Student: The target is a DUF4180 domain-containing protein from a Spirochaetota bacterium: MQFEKRDSPVGTVAVVTMLTNRIEDTGDFLDVLASGASDALVLKVEHLNPAFFDLKTGIAGDMLQKVSTYGKRLLIVGDFDDVESEALRDFIRESNRTGRGVFSNSLETGIAALR

The starting design is a 93-residue minibinder: PSKKEKEKLEKAKKLGGKVLEKLLSFIKEGKLKDEKKKEEVIEQVTSLIKRLLKGEDVEEVYQEFLKVLRKNFDIPVHFEIVKVLKKEFDALQ

Structure prediction before any mutation:
Amino acid sequence: MQFEKRDSPVGTVAVVTMLTNRIEDTGDFLDVLASGASDALVLKVEHLNPAFFDLKTGIAGDMLQKVSTYGKRLLIVGDFDDVESEALRDFIRESNRTGRGVFSNSLETGIAALR
Amino acid sequence: PSKKEKEKLEKAKKLGGKVLEKLLSFIKEGKLKDEKKKEEVIEQVTSLIKRLLKGEDVEEVYQEFLKVLRKNFDIPVHFEIVKVLKKEFDALQ
Repeated sequence: MQFEKRDSPVGTVAVVTMLTNRIEDTGDFLDVLASGASDALVLKVEHLNPAFFDLKTGIAGDMLQKVSTYGKRLLIVGDFDDVESEALRDFIRESNRTGRGVFSNSLETGIAALR
Repeated sequence: PSKKEKEKLEKAKKLGGKVLEKLLSFIKEGKLKDEKKKEEVIEQVTSLIKRLLKGEDVEEVYQEFLKVLRKNFDIPVHFEIVKVLKKEFDALQ
């Protein structure tokens, strides 16, 4: 797995530029978070198993809880304009409001929103 | 072996030494989740280092290291070890 390092309001940022394998579960996510060795991690939606975005699985909540517990920040870049689930839209809105886990269609806007 | 091949082997040996030194340091501090597994963990890590020395794919071996570390150390310690490990593995590529 490979990263590009950047600066941000919350410290150093590791932007994932290549993953050999998609992140399938929380264990895979933690391995990537650790390998980034930074204050924040940036992923694209396609880096994650789609199950992460099915709120019934609990994976998204668990992922954000881990990020918070270990003093990290997370940005997920993707197209969130077409999210049909009201529950998922509400989850994204609340997460973006806190700024600890940000979902954005823009890398630069997303990084700037991290708190 | 060629000069280039000898240099790659020496880099892999240096990585192996650094990984084992760091692992043993944390074990001495009592950071291993299950102290009864001390020798098993050392054997697992040593086996992975031997795979590197045999020329196995660096990324595949790195992924196996991550699994061993996550299973056997609590997250703060795991993050600290992985930071060192990632840096050394990148130097092999």

How does it sit on the target?

Tutor: The structures here are computed, not measured, so read every effect on binding as a prediction. Binder helices 3 and 4 form the interface. On helix 3, E59 hydrogen-bonds to the backbone of target M1, Y62 hydrogen-bonds to target S35, and L66 rests against target D31. R70 forms a salt bridge with that aspartate and a hydrogen bond to the backbone of target G27.

On helix 4, I75 and P76 touch target Y70, while F79 lies among target L33, A34, Y70 and K72. V82 meets target A34 and S35, K83 meets target A37, and K86 reaches target M1, F3 and S35.

Student: What does E59L+H78I do in trial 1?

Tutor: It is expected to hurt badly, so the starting design remains the parent, the design that receives the next edits. Leucine cannot make E59's hydrogen bond to target M1, and H78 only grazes target L30, D31 and A34. The variant has no reliable pose, and neither edit can be singled out.

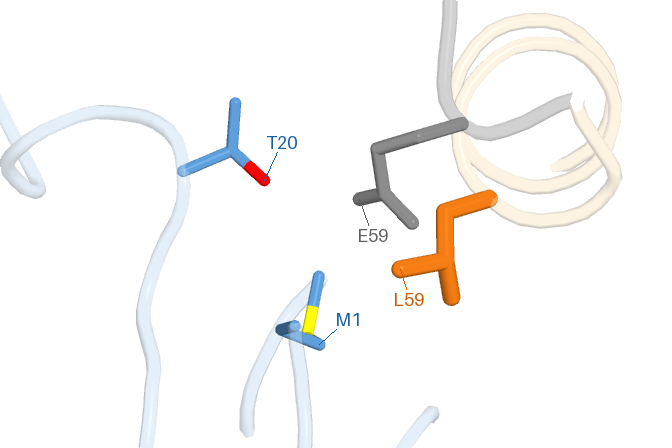
E59L near target M1 and T20, with the old side chain gray, the new one orange and target residues blue. In every panel, a dashed line is a polar contact in that particular model; the text follows the consensus of the predictions, so the two can differ.

Student: And trial 2, Y62N+R70N+K83I?

Tutor: A large predicted loss. The binder cannot be placed with confidence, but the parent suggests a cause. Short, neutral asparagine cannot reproduce R70's salt bridge to target D31, and may not span Y62's distance to target S35. K83's contact with target A37 is also at risk.

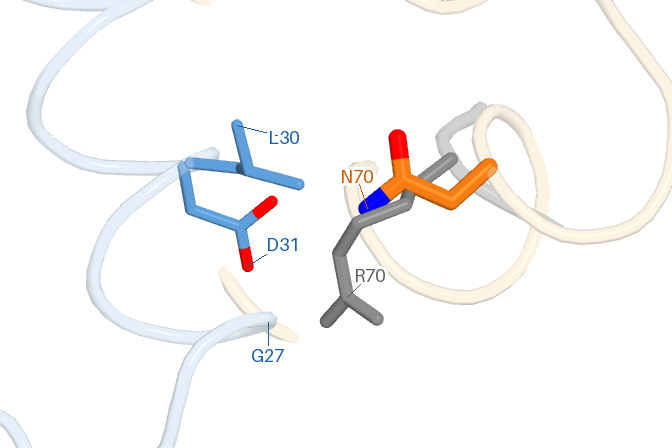
R70N overlaid on the parent's pose, with target G27, L30 and D31.

Student: How does trial 3, E64K+I75P+H78F, fare?

Tutor: It is expected to help, and becomes the parent. F78 settles against target A34, which histidine only brushes, plausibly because a nonpolar ring suits alanine's methyl group. P75 keeps the contact with target Y70, and K64 has no lasting partner on the target. Elsewhere, K67 gains a salt bridge to target D28, while P76 leaves target Y70. The three edits share the credit.

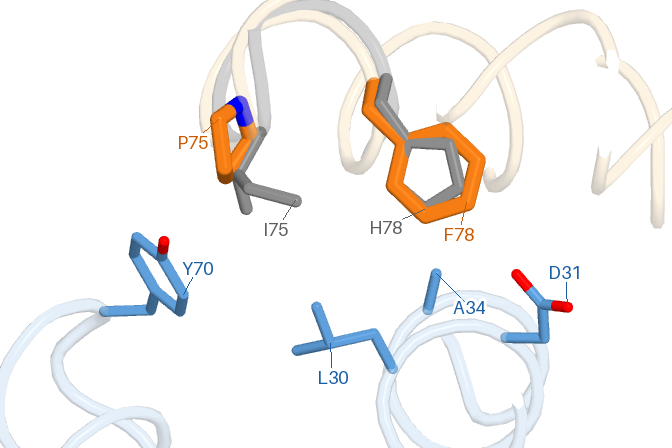
H78F and I75P with target L30, D31, A34 and Y70.

Student: What about L9A+Q63K+F78W in trial 4?

Tutor: That is far inferior by the score. W78 touches target L30 as well as A34, but K63 loses glutamine's hydrogen bond to target N21. K67's salt bridge and R70's bond to target G27 also disappear. The larger ring may shift the helices, or L9A, away from the interface in helix 1, may loosen the fold.

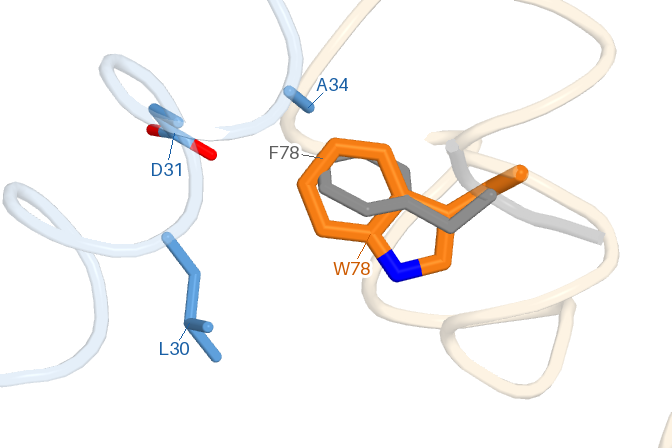
F78W with target L30, D31 and A34.

Student: Trial 5 is Y62K+F79P+I81F. What happens?

Tutor: The predicted loss is large. The binder takes a different pose, without Y62's bond to target S35 or F79's packing. Position 81 makes no steady target contact either way. Proline removes the ring and a backbone hydrogen-bond donor, so it may distort helix 4.

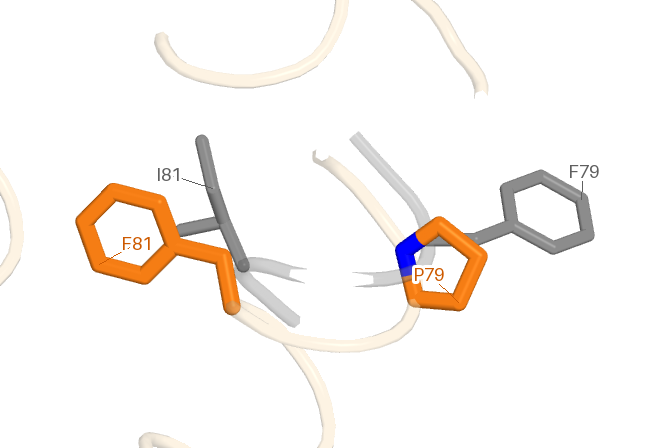
F79P and I81F, with the parent overlaid on the variant's pose.

Student: And D74E+I81L+K86R in trial 6?

Tutor: It is expected to hurt. R86 still touches target S35 but lacks lysine's contacts with target M1 and F3, and K83 leaves target A37. Loop position 74 and helix position 81 have no steady target contact, so any effect from them is probably indirect.

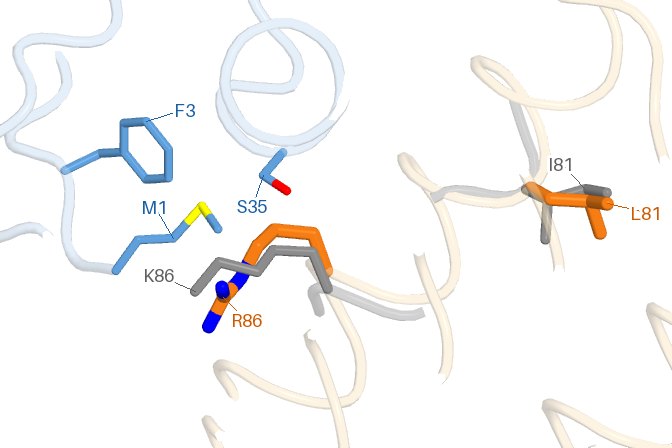
K86R and I81L with target M1, F3 and S35.

Student: What does trial 7, K4S+K86R+F89Y, give?

Tutor: A predicted gain, and a new parent. Here R86 keeps the hydrogen bond to the backbone of target M1 and lies against target F3 and S35. Y89 just brushes target M1, and S4 is off the interface. The contacts don't explain the gain, but K86R evidently can sit differently depending on its companions.

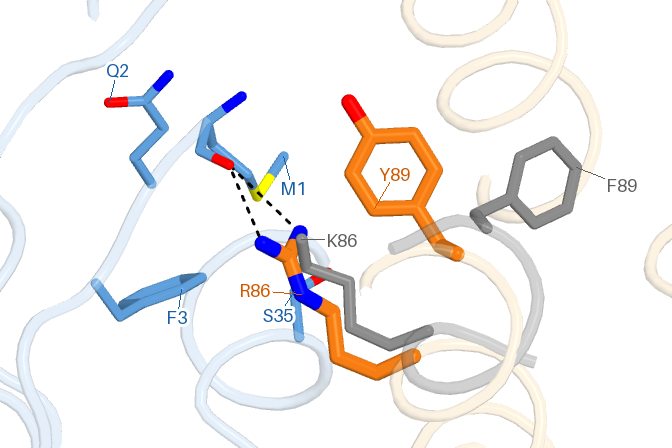
K86R and F89Y with target M1, Q2, F3 and S35.

Student: How about trial 8, P75E+F78Y+R86T?

Tutor: By the score it is far inferior. E75 gains a salt bridge to target K66 and a hydrogen bond to target Y70, and Y78 bonds to target D31. However, Y78 leaves target A34, the short T86 trades arginine's contacts for target A37, and Y62 loses its bond to target S35. New polar contacts carry the cost of shedding water, and may not repay those losses.

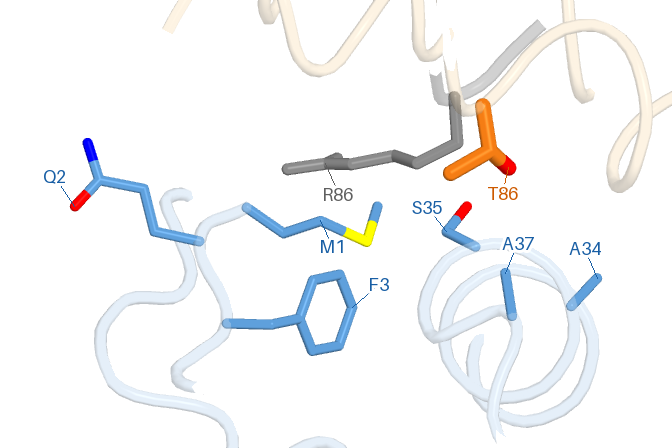
R86T with target M1, Q2, F3, A34, S35 and A37.

Student: And F78Y+F79L in trial 9?

Tutor: This pair is expected to hurt greatly. L79 keeps target A34 and Y70 but no longer reaches target L33 or K72, suggesting that it fills the site less well. Y78 bonds to target D31 while touching target L30 and A34, and Q63 loses its bond to target N21. Either edit could be responsible.

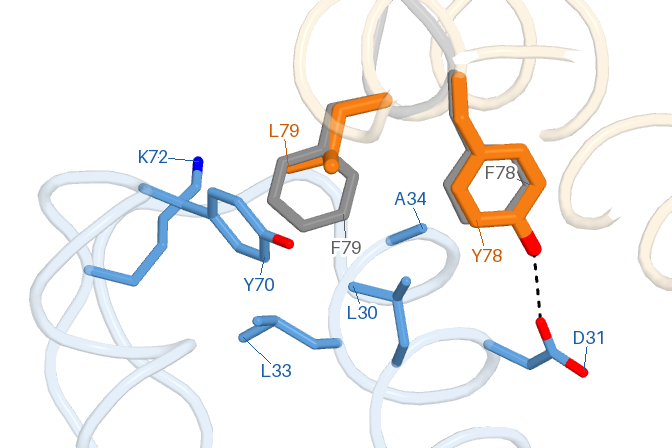
F79L and F78Y with target L30, D31, L33, A34, Y70 and K72.

Student: What comes of trial 10, L32I+F65L?

Tutor: It is superior by the score, and both edits carry forward. Neither loop position 32 nor position 65 in helix 3 holds a target contact before or after, and Q63's bond to target N21 is lost. The contacts offer no explanation, though packing within the binder may change.

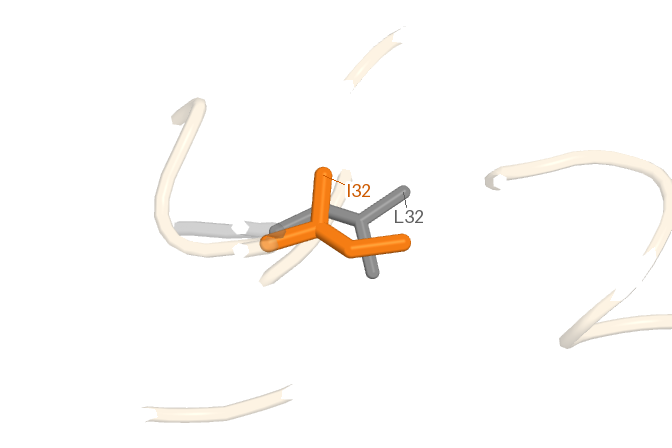
L32I in the binder.

Student: Trial 11 makes E59K+P75E+F79Y. How does it do?

Tutor: It brings a heavy predicted loss, with no trustworthy pose. E59K reverses the charge of the residue bonded to target M1. P75E puts a charge beside target Y70, and F79Y adds a hydroxyl near the nonpolar target L33 and A34. Any of these might contribute.

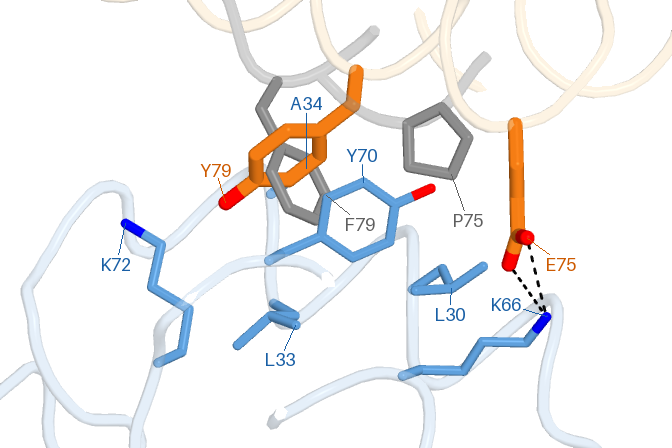
F79Y and P75E with target L30, L33, A34, K66, Y70 and K72.

Student: And trial 12, R70L+F78L+R86I?

Tutor: These edits are expected to hurt severely. The placement is uncertain, but aliphatic side chains cannot supply R70's salt bridge or the arginines' hydrogen bonds to the backbone of target G27 and M1. The ring against target D31 and A34 is gone too.

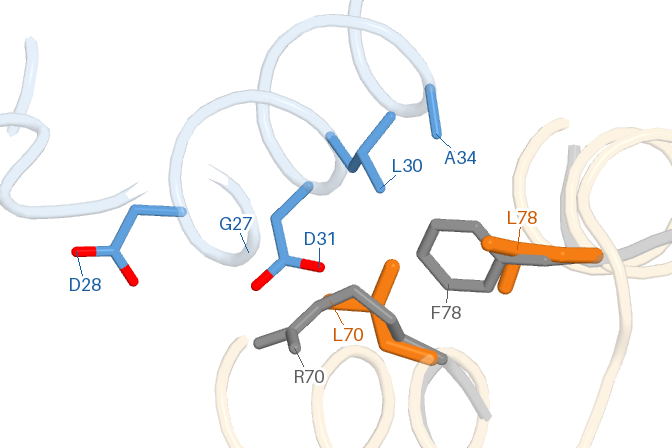
R70L and F78L overlaid on the parent's pose, with target G27, D28, L30, D31 and A34.

Student: What about K67Y+F78Y+F79S in trial 13?

Tutor: Another large predicted loss, again without a dependable pose. Y67 lacks the charge that pairs with target D28, and Y78 adds a hydroxyl to the ring beside target A34. Serine is probably too small and polar to replace F79.

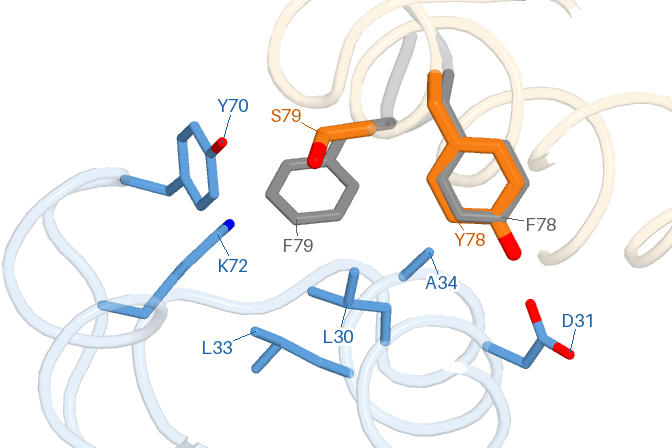
F79S and F78Y overlaid on the parent's pose, with target L30, D31, L33, A34, Y70 and K72.

Student: How does Q63W+F78L+V82M fare in trial 14?

Tutor: It is far inferior to the parent by the score. Whereas Q63 only grazes target M1, W63 lies against target M1, L19, N21 and V32 and bonds to target T20. L78 and M82 both keep target A34, but L78 loses target D31. Losing the ring may matter, though the contacts don't settle it. A broader interface need not be a better one.

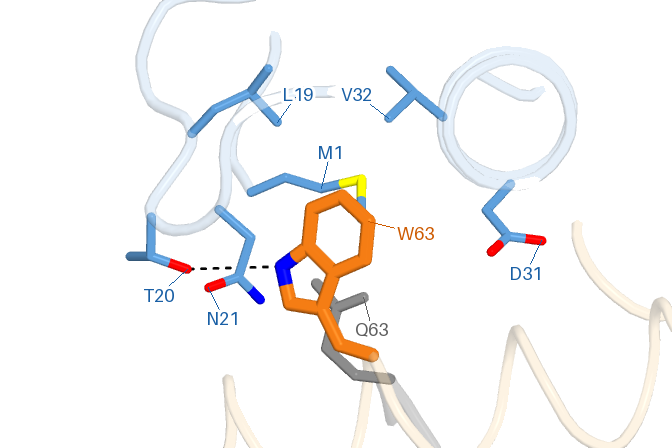
Q63W with target M1, L19, T20, N21, D31 and V32.

Student: And K64E+F78Y+F79M in trial 15?

Tutor: That is expected to hurt a great deal. Like leucine, M79 holds target A34 and Y70 but misses target L33 and K72. Y78 again bonds to target D31. E64 has no steady target contact, yet K67's salt bridge to target D28 disappears, perhaps because the nearby glutamate competes for the lysine.

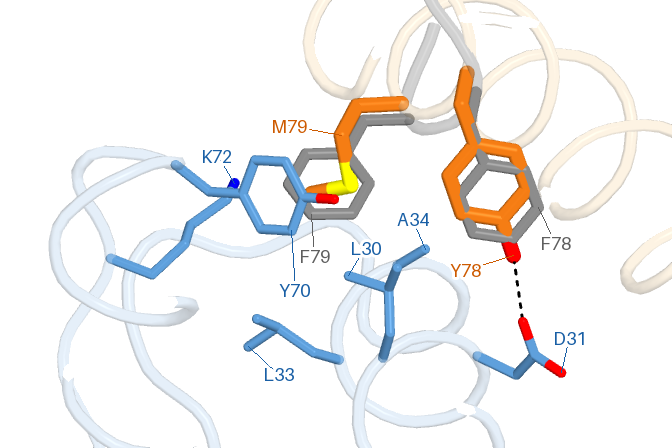
F79M and F78Y with target L30, D31, L33, A34, Y70 and K72.

Student: What does trial 16, Q63E+L66D+F79L, do?

Tutor: It gives a steep predicted loss, and no pose is convincing. L66D would put a negative charge against target D31, which probably repels it. Q63E adds another acid nearby, and F79L removes the ring that reaches target L33 and K72.

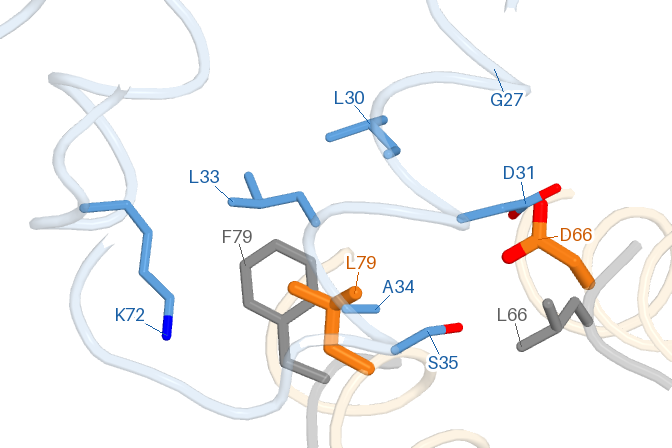
F79L and L66D overlaid on the parent's pose, with target G27, L30, D31, L33, A34, S35 and K72.

Student: Which design is best overall?

Tutor: The one from trial 10, far superior to the start by the score and with a confidently predicted interface. It carries K4S+L32I+E64K+F65L+I75P+H78F+K86R+F89Y: PSKSEKEKLEKAKKLGGKVLEKLLSFIKEGKIKDEKKKEEVIEQVTSLIKRLLKGEDVEEVYQKLLKVLRKNFDPPVFFEIVKVLRKEYDALQ

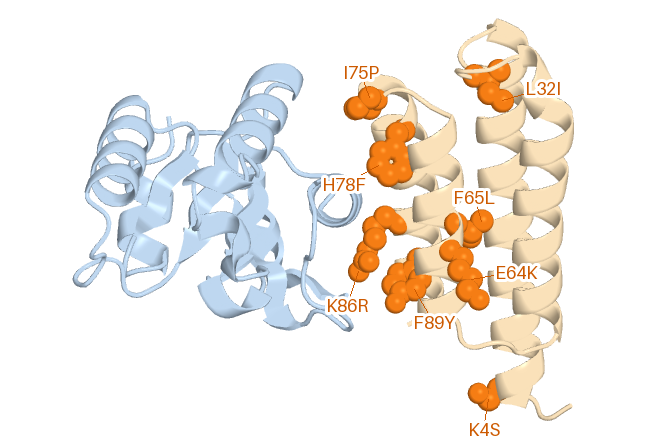
The final complex, with the target pale blue, the binder pale orange and side chains that differ from the start as orange spheres.

Student: So what does this target want from a binder?

Tutor: The predictions favor two phenylalanines on helix 4: F78 against target D31 and A34, and F79 among target L33, A34, Y70 and K72. Compact nonpolar residues flank them, with P75 and P76 on target Y70 and V82 on target A34.

Around these, the predictions favor positive K67 and R70 facing target D28 and D31, with uncharged L66 alongside. They also favor side chains that can reach and hydrogen-bond: Y62 to target S35, and E59 and an arginine or lysine at 86 to the backbone of target M1.

They argue against replacing either phenylalanine, even with tyrosine, shortening the arginines, or placing an acid beside target D31. Since every trial combines edits, each preference for a single position remains an inference.